Interviewer: The target is the Stage 0 sporulation protein A homolog from Eubacteriales: MNYIIADPDSQNSLELKKLLDGCEILDSQGMYPTFSAAEKDSLEHPPDIAFIRLGKAELNGLRLAVMIRERNPLSQVIFISSQKEDAVEAFEYEADGFLLMPFSQQTIGQLLRQAFGRKK

The starting minibinder is: SMSREEIERKIEEIEREILEVLGDEPAVISDPEKRRRVEELFDELQRYQRMLGDAFYIDIYIYRQRRRQQ

Computed backbone of the complex, before any changes:
């Protein structure tokens, strides 16, 4: 399964990627700090999973999620944020999941097991 | 102190309560009382997840599937 990370904070993207590298069935498609970079790749190669940062002015995560799902309605959208209150917007959008930073291996593992169960 | 099974059961109760507050309509943001209540439940959920050593996360897809089936 291919995934992207869209987050202006490159250290946060690297931290998440390190945790995801432990999963053999996931292949990183790219990490994108801007809307336009993520949009360009996602239009050509719609990912199976998109981890999208909320709460950053440099990246309109909700708009990116809409564009990805227009190309692939089966794409799983997982929002990530430093603010728990952003989960309300994730529910309203009908995302597939929400993760609060900082990430943990245990929590990522739980979320991925649930996501893979849906794909199987 | 609570066992892992008791903590997990409490987490499920909180998730069900979130479902009840949200109802069938996506009006949470436009209704300040619902938004405040959901945010309180998020805080409670995080507290129990921390007892299991988890960061805060929500599986929104399965949560919405349960909502549609009820």
């Amino acid at each position: 399964m291919n995934y992207i990370i869209a987050d202006p904070d490159s250290q946060n993207s690297l931290e998440l990627k390190k945790l995801l590298d432990g999963c053999e069935i996931l292949d990183s498609q790219g990490m994108y700090p801007t809307f336009s970079a993520a949009e360009k790749d996602s239009l050509e190669h719609p990912p199976d999973i998109a981890f999208i940062r909320l709460g950053k002015a440099e990246l309109n995560g909700l708009r990116l999620a809409v564009m990805i799902r227009e190309r692939n309605p089966l794409s799983q959208v997982i929002f990530i944020s430093s603010q728990k209150e952003d989960a309300v917007e994730a529910f309203e959008y009908e995302a597939d999941g929400f993760l609060l930073m900082p990430f943990s291996q245990q929590t990522i593992g739980q979320l991925l097991r649930q996501a893979f169960g849906r794909k199987k | 102190s609570m066992s892992r099974e008791e903590i997990e059961r409490k987490i499920e109760e909180i998730e069900r309560e979130i479902l009840e507050v949200l109802g069938d309509e996506p009006a949470v943001i436009s209704d300040p009382e619902k938004r405040r209540r959901v945010e309180e439940l998020f805080d409670e959920l995080q507290r129990y997840q921390r007892m299991l050593g988890d960061a805060f996360y929500i599986d929104i897809y399965i949560y919405r599937q349960r909502r549609r089936q009820q």

Designer: Every structure and effect on binding described here comes from computation, not experiment.

Interviewer: What do the binder mutations Leu52Asn and Ala55Ser do?

Designer: They are predicted to be helpful, making this mutant the current lead. Both positions keep their backbone hydrogen bonds, to target Gln106 and Thr107 respectively. In the loop, Ser55 trades alanine's packing for another hydrogen bond to Thr107, which may suit this polar patch. Binder Arg64 and Arg67 also gain salt bridges.

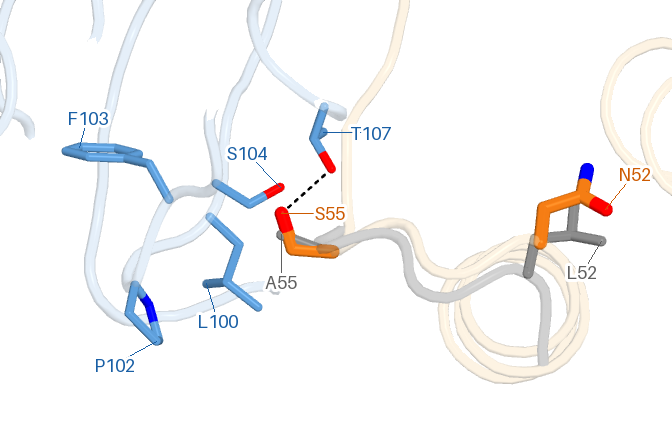
Ala55Ser and Leu52Asn near target Ser104 and Thr107, with old side chains gray, new ones orange and target residues blue. Only one of the repeated predictions is pictured each time, with dashes for its possible hydrogen bonds; the discussion ignores those that don't recur across predictions.

Interviewer: What about adding Glu39Leu and Ile60Leu?

Designer: This pair is predicted to be helpful and carries forward. Leu39, in the second helix, still lies against target Glu85, so removing the binder's negative charge plausibly eases repulsion. Leu60, in the third helix, occupies the same site as isoleucine, formed by target Ala90, Phe91, Ala95, Asp96 and Gly97.

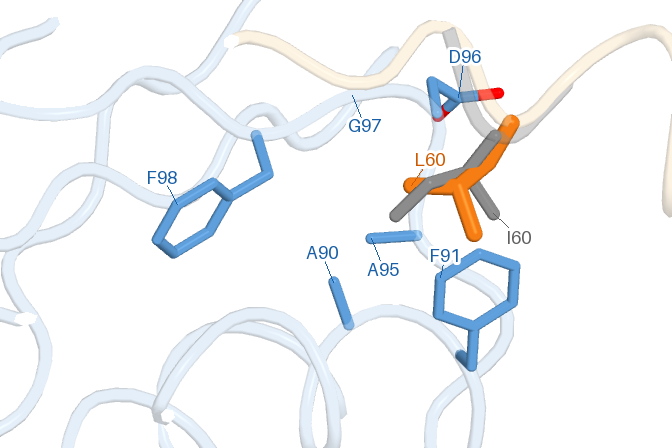
Ile60Leu among target Ala90, Phe91, Ala95 and Asp96.

Interviewer: And Ile29Pro, Val38Leu, Leu60Val and Ile62Glu?

Designer: Together they are predicted to be helpful, and all join the current lead. Glu62 forms a salt bridge with target Arg118, which isoleucine only grazes, and Val60 keeps leucine's contacts. Pro29 loses touch with target Val88, while Leu38 just brushes it. The charge pair may contribute, but its effect isn't isolated.

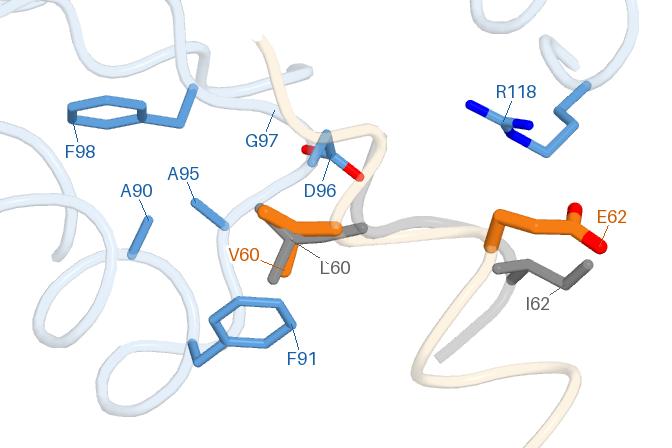
Leu60Val and Ile62Glu with target Phe91, Asp96 and Arg118.

Interviewer: How does Phe42Ile with Val60Leu fare?

Designer: It is predicted to be very harmful, so the current lead stays. No reliable bound arrangement emerges. Since an earlier lead accommodates Leu60, suspicion falls on losing Phe42, whose ring reaches from the second helix to target Lys84, Ala87, Val88 and Phe91.

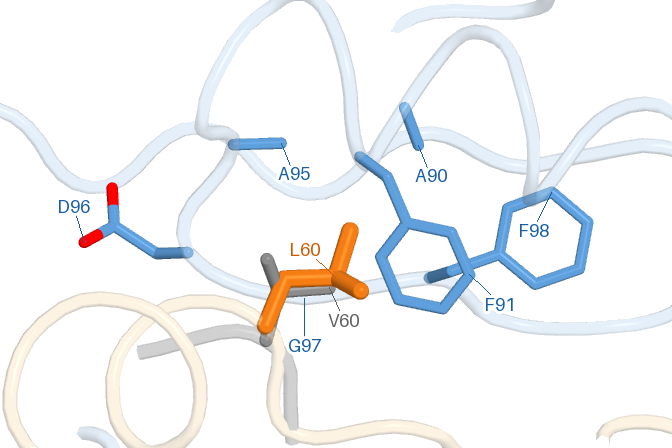
Val60Leu beside target Ala90, Phe91 and Gly97.

Interviewer: What happens with Leu22Gly, Arg35Leu and Tyr57Phe?

Designer: That mutant is predicted to be strongly harmful and is dropped. Leu35 still meets target Val88, and Phe57 shifts from target Gln110 toward Leu99, Leu111 and Gln114. Gly22 gives up leucine's contact with target Phe91 and could also loosen the binder's first helix.

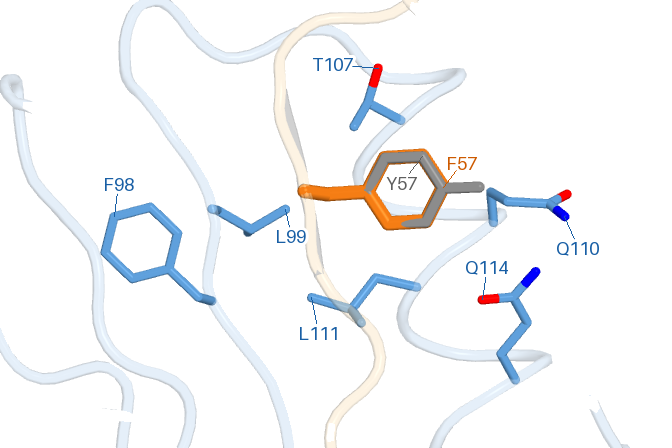
Tyr57Phe near target Leu99, Thr107, Gln110 and Leu111.

Interviewer: And Leu39Tyr, Asn52Tyr and Phe56Ser?

Designer: These are predicted to be very harmful too, leaving the binder's placement uncertain. In the current lead, loop residue Phe56 nestles against target Lys84, Phe98 and Leu100. Small, polar serine probably cannot replace it, though the bulky tyrosines may share the blame.

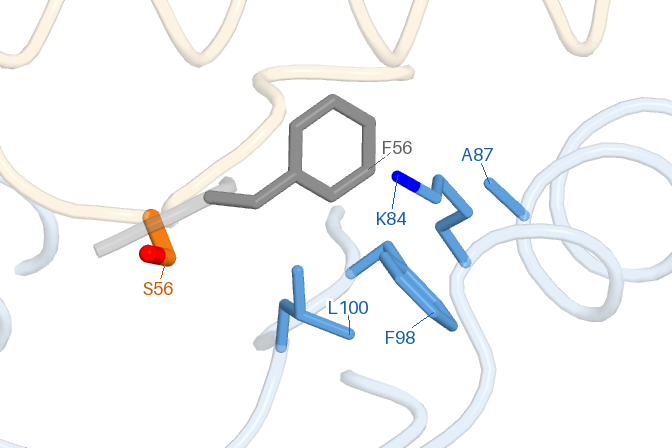
Phe56Ser with target Lys84, Ala87, Phe98 and Leu100.

Interviewer: What about Phe42Tyr with Ile58Gln?

Designer: The combination is predicted to be severely harmful, with no dependable model of the complex. Binder Phe42 and the strand residue Ile58 both touch target Phe91. Each mutation brings a polar group to that greasy surface, where burying it is probably costly.

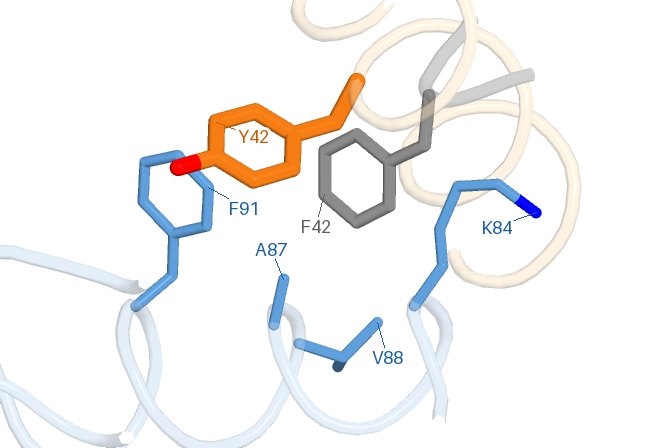
Phe42Tyr, overlaid on the current lead's pose, near target Lys84, Ala87, Val88 and Phe91.

Interviewer: How about Val28Leu, Tyr57Phe, Val60Ile and Glu62Gln?

Designer: They are predicted to be harmless but no improvement, so the current lead stands. Phe57 and Ile60 preserve their predecessors' contacts. Leu28 loses contact with target Val88, Phe91 and Glu92, and Gln62 loses the bridge to target Arg118, suggesting neither interaction is essential. Tolerance of Phe57 here also points to Leu22Gly or Arg35Leu as the earlier problem.

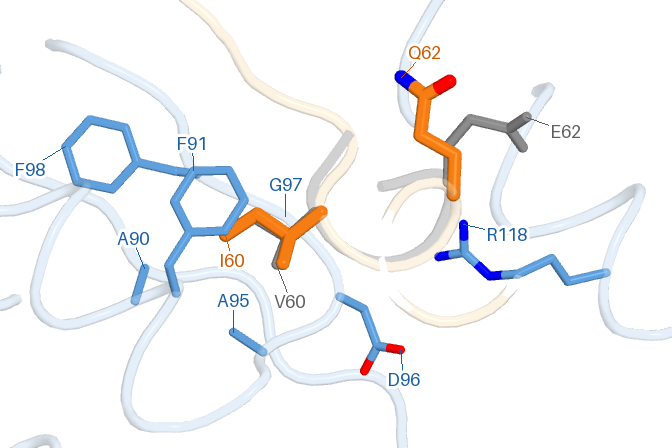
Val60Ile and Glu62Gln near target Phe91, Asp96 and Arg118.

Interviewer: What do Pro29Leu and Asp59Asn do?

Designer: They are predicted to be helpful and enter the current lead. Unlike proline, Leu29 reaches target Val88, Glu89 and Glu92, adding a backbone hydrogen bond to Glu92. On the strand, Asn59 exchanges a salt bridge with target Arg118 for a hydrogen bond to target Gln114. Either change could account for the gain.

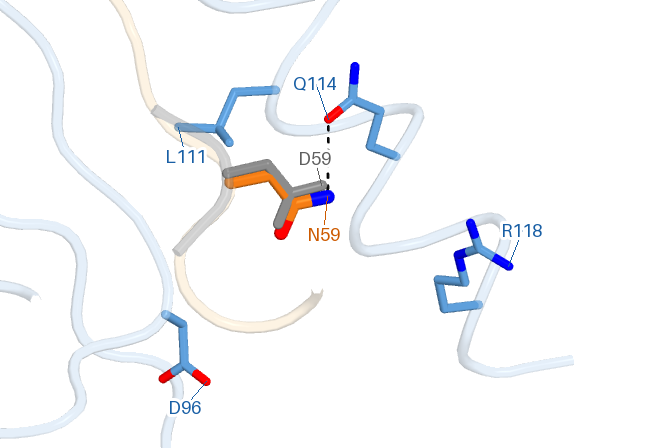
Asp59Asn among target Asp96, Leu111, Gln114 and Arg118.

Interviewer: And Phe42Trp, Phe56Leu, Tyr57Asn and Tyr63Arg?

Designer: This set is predicted to be very harmful and is discarded. It yields no trustworthy complex. The original rings cover much of the target's nonpolar surface, with Tyr57 on target Leu111 and Tyr63 on target Phe91. Changing their size or polarity all at once probably spoils the fit.

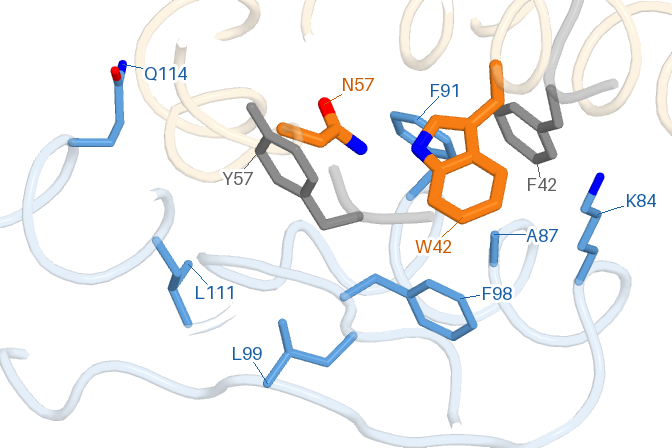
Phe42Trp and Tyr57Asn with target Lys84, Phe91 and Leu111.

Interviewer: What about Pro26Met, Phe42Pro, Phe56Leu and Asn59Gln?

Designer: Again the mutant is predicted to be highly harmful, and its contacts cannot be read reliably. Binder Pro26 only skims the target, whereas both phenylalanines pack against it, making them likelier culprits. Proline at 42 may also distort the second helix.

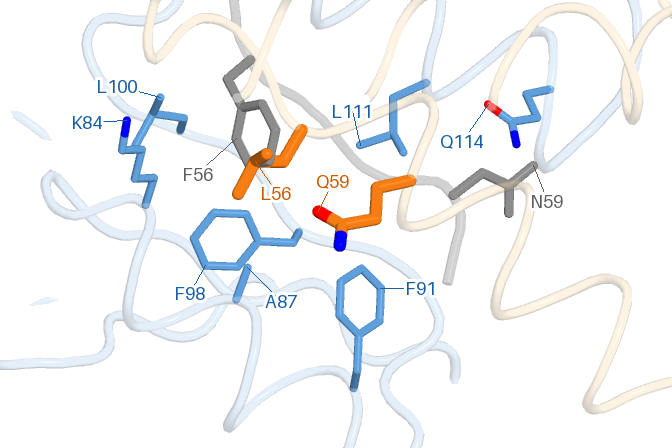
Phe56Leu and Asn59Gln near target Phe98, Leu100 and Gln114.

Interviewer: How do Val28Arg, Leu29Pro and Ser30Lys fare?

Designer: These loop mutations are predicted to be helpful, and the mutant becomes the current lead. Arg28 loses valine's contacts, but Pro29 rests on target Val88, Phe91 and Glu92. Where serine has no steady partner, Lys30 forms a salt bridge with target Glu89. Pro29 lacks steady contacts in an earlier lead, so its usefulness seems to depend on its neighbors.

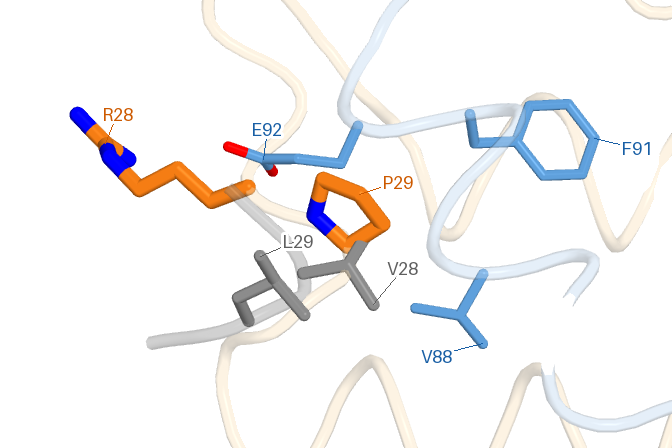
Leu29Pro and Val28Arg near target Val88, Phe91 and Glu92, with the old binder overlaid on the new pose.

Interviewer: What happens with Asp54Leu and Val60Ala?

Designer: They are predicted to be very harmful, and neither is kept. Leu54 touches target Gln106 and Thr107 but cannot make aspartate's hydrogen bonds to them. Ala60 retains the backbone bond with target Asp96 yet loses target Ala90, Ala95 and Gly97, apparently underfilling the site.

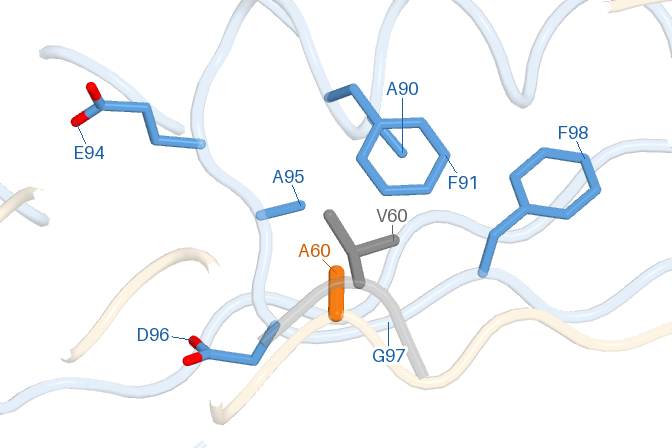
Val60Ala beside target Ala90, Phe91, Ala95 and Gly97.

Interviewer: And Pro29Lys with Leu38Val?

Designer: That is predicted to be strongly harmful. Lys29 loses all of proline's packing, and binder Lys30 loses its bridge to target Glu89. Val38, the starting residue, only grazes target Val88, so a disturbed loop seems the likelier cause.

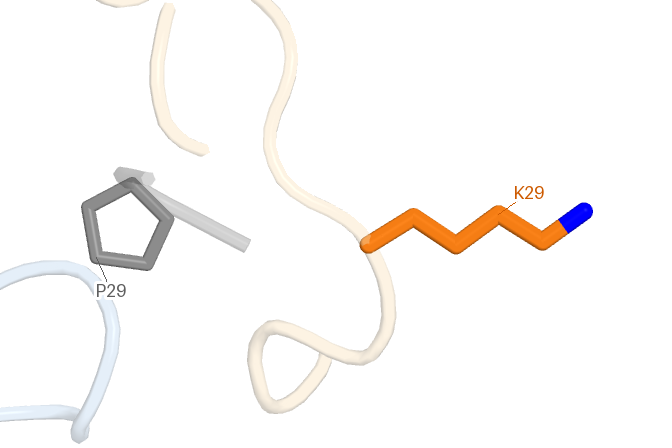
Pro29Lys, with the old binder overlaid on the new pose and no target residue near enough to draw.

Interviewer: What about Pro29Met and Arg68Tyr?

Designer: This pair is also predicted to be very harmful. Position 68 has no lasting target contact either way. Met29 keeps only target Glu92, and the binder's Lys30 salt bridge disappears again. Proline's rigidity may hold this version of the loop in place.

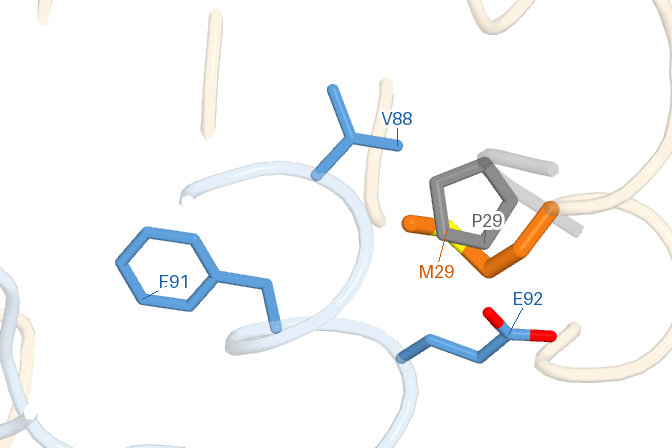
Pro29Met with target Val88, Phe91 and Glu92.

Interviewer: How about Phe42Val, Asn59Thr and Val60Leu?

Designer: They are predicted to be severely harmful. Thr59 preserves the hydrogen bond to target Gln114, but Val42 loses target Ala87, and Leu60 packs against target Phe91 alone. Leucine fills the whole site in an earlier lead, so shrinking residue 42 may alter how the binder sits.

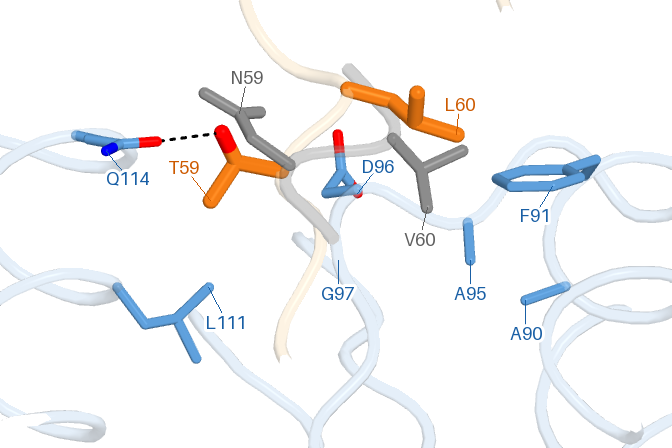
Val60Leu and Asn59Thr near target Phe91, Asp96 and Gln114.

Interviewer: And Leu22Ala, Gly53Glu, Ile58Thr and Asn59Arg?

Designer: The mutant is predicted to be very harmful, with no convincing bound position. Ala22 and Thr58 reduce the nonpolar bulk facing target Phe91, while Arg59 replaces the partner of target Gln114 and might repel target Arg118. Gly53 hardly meets the target, and the individual effects remain unresolved.

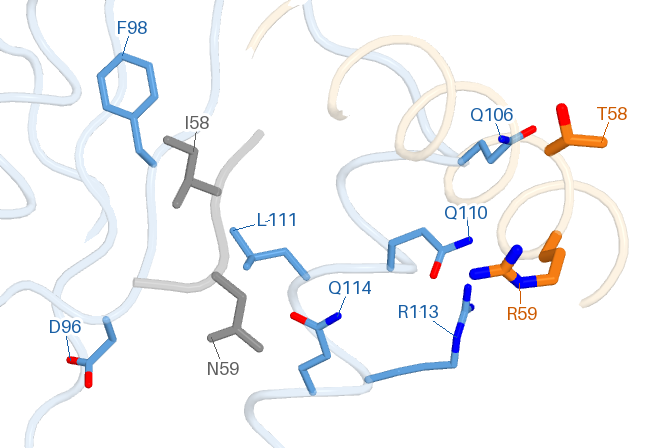
Ile58Thr and Asn59Arg, overlaid on the current lead's pose, near target Phe98, Leu111 and Gln114.

Interviewer: Which design comes out best overall?

Designer: The current lead, completed by Val28Arg, Leu29Pro and Ser30Lys. It also carries Val38Leu, Glu39Leu, Leu52Asn, Ala55Ser, Asp59Asn, Ile60Val and Ile62Glu relative to the start, and is predicted to bind far better, with a confidently modelled interface.

Its sequence is: SMSREEIERKIEEIEREILEVLGDEPARPKDPEKRRRLLELFDELQRYQRMNGDSFYINVYEYRQRRRQQ

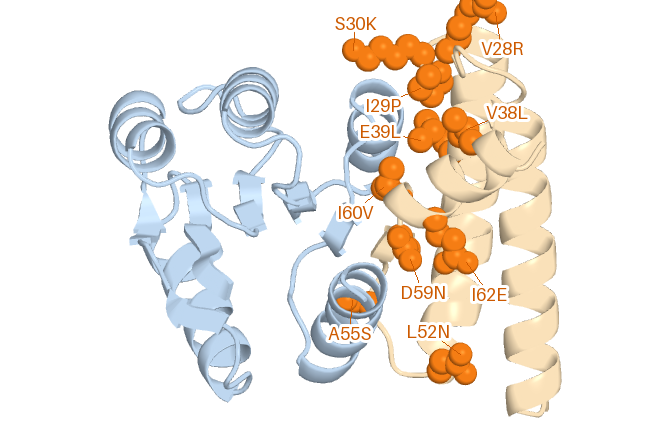
The final complex, with the target pale blue, the binder pale orange and side chains that differ from the start as orange spheres.

Interviewer: What does this target want from a binder?

Designer: The predictions favor nonpolar cover for target Phe91 from binder Leu22, Phe42, Ile58 and Tyr63, with Phe56 against target Phe98 and Leu100. Binder position 60 suits valine, isoleucine or, in some settings, leucine. Backbone hydrogen bonds secure the binder along target Asp96, Phe98 and Leu100.

Around that core, they favor polar side chains at binder positions 54, 55 and 59, an uncharged residue at 39 beside target Glu85, and Pro29 with Lys30 near target Glu89. They disfavor replacing either phenylalanine, making position 58 polar, shrinking 22 or 60 to alanine, or exchanging the proline in that loop. Because every mutant combines mutations, these preferences for single positions remain inferences.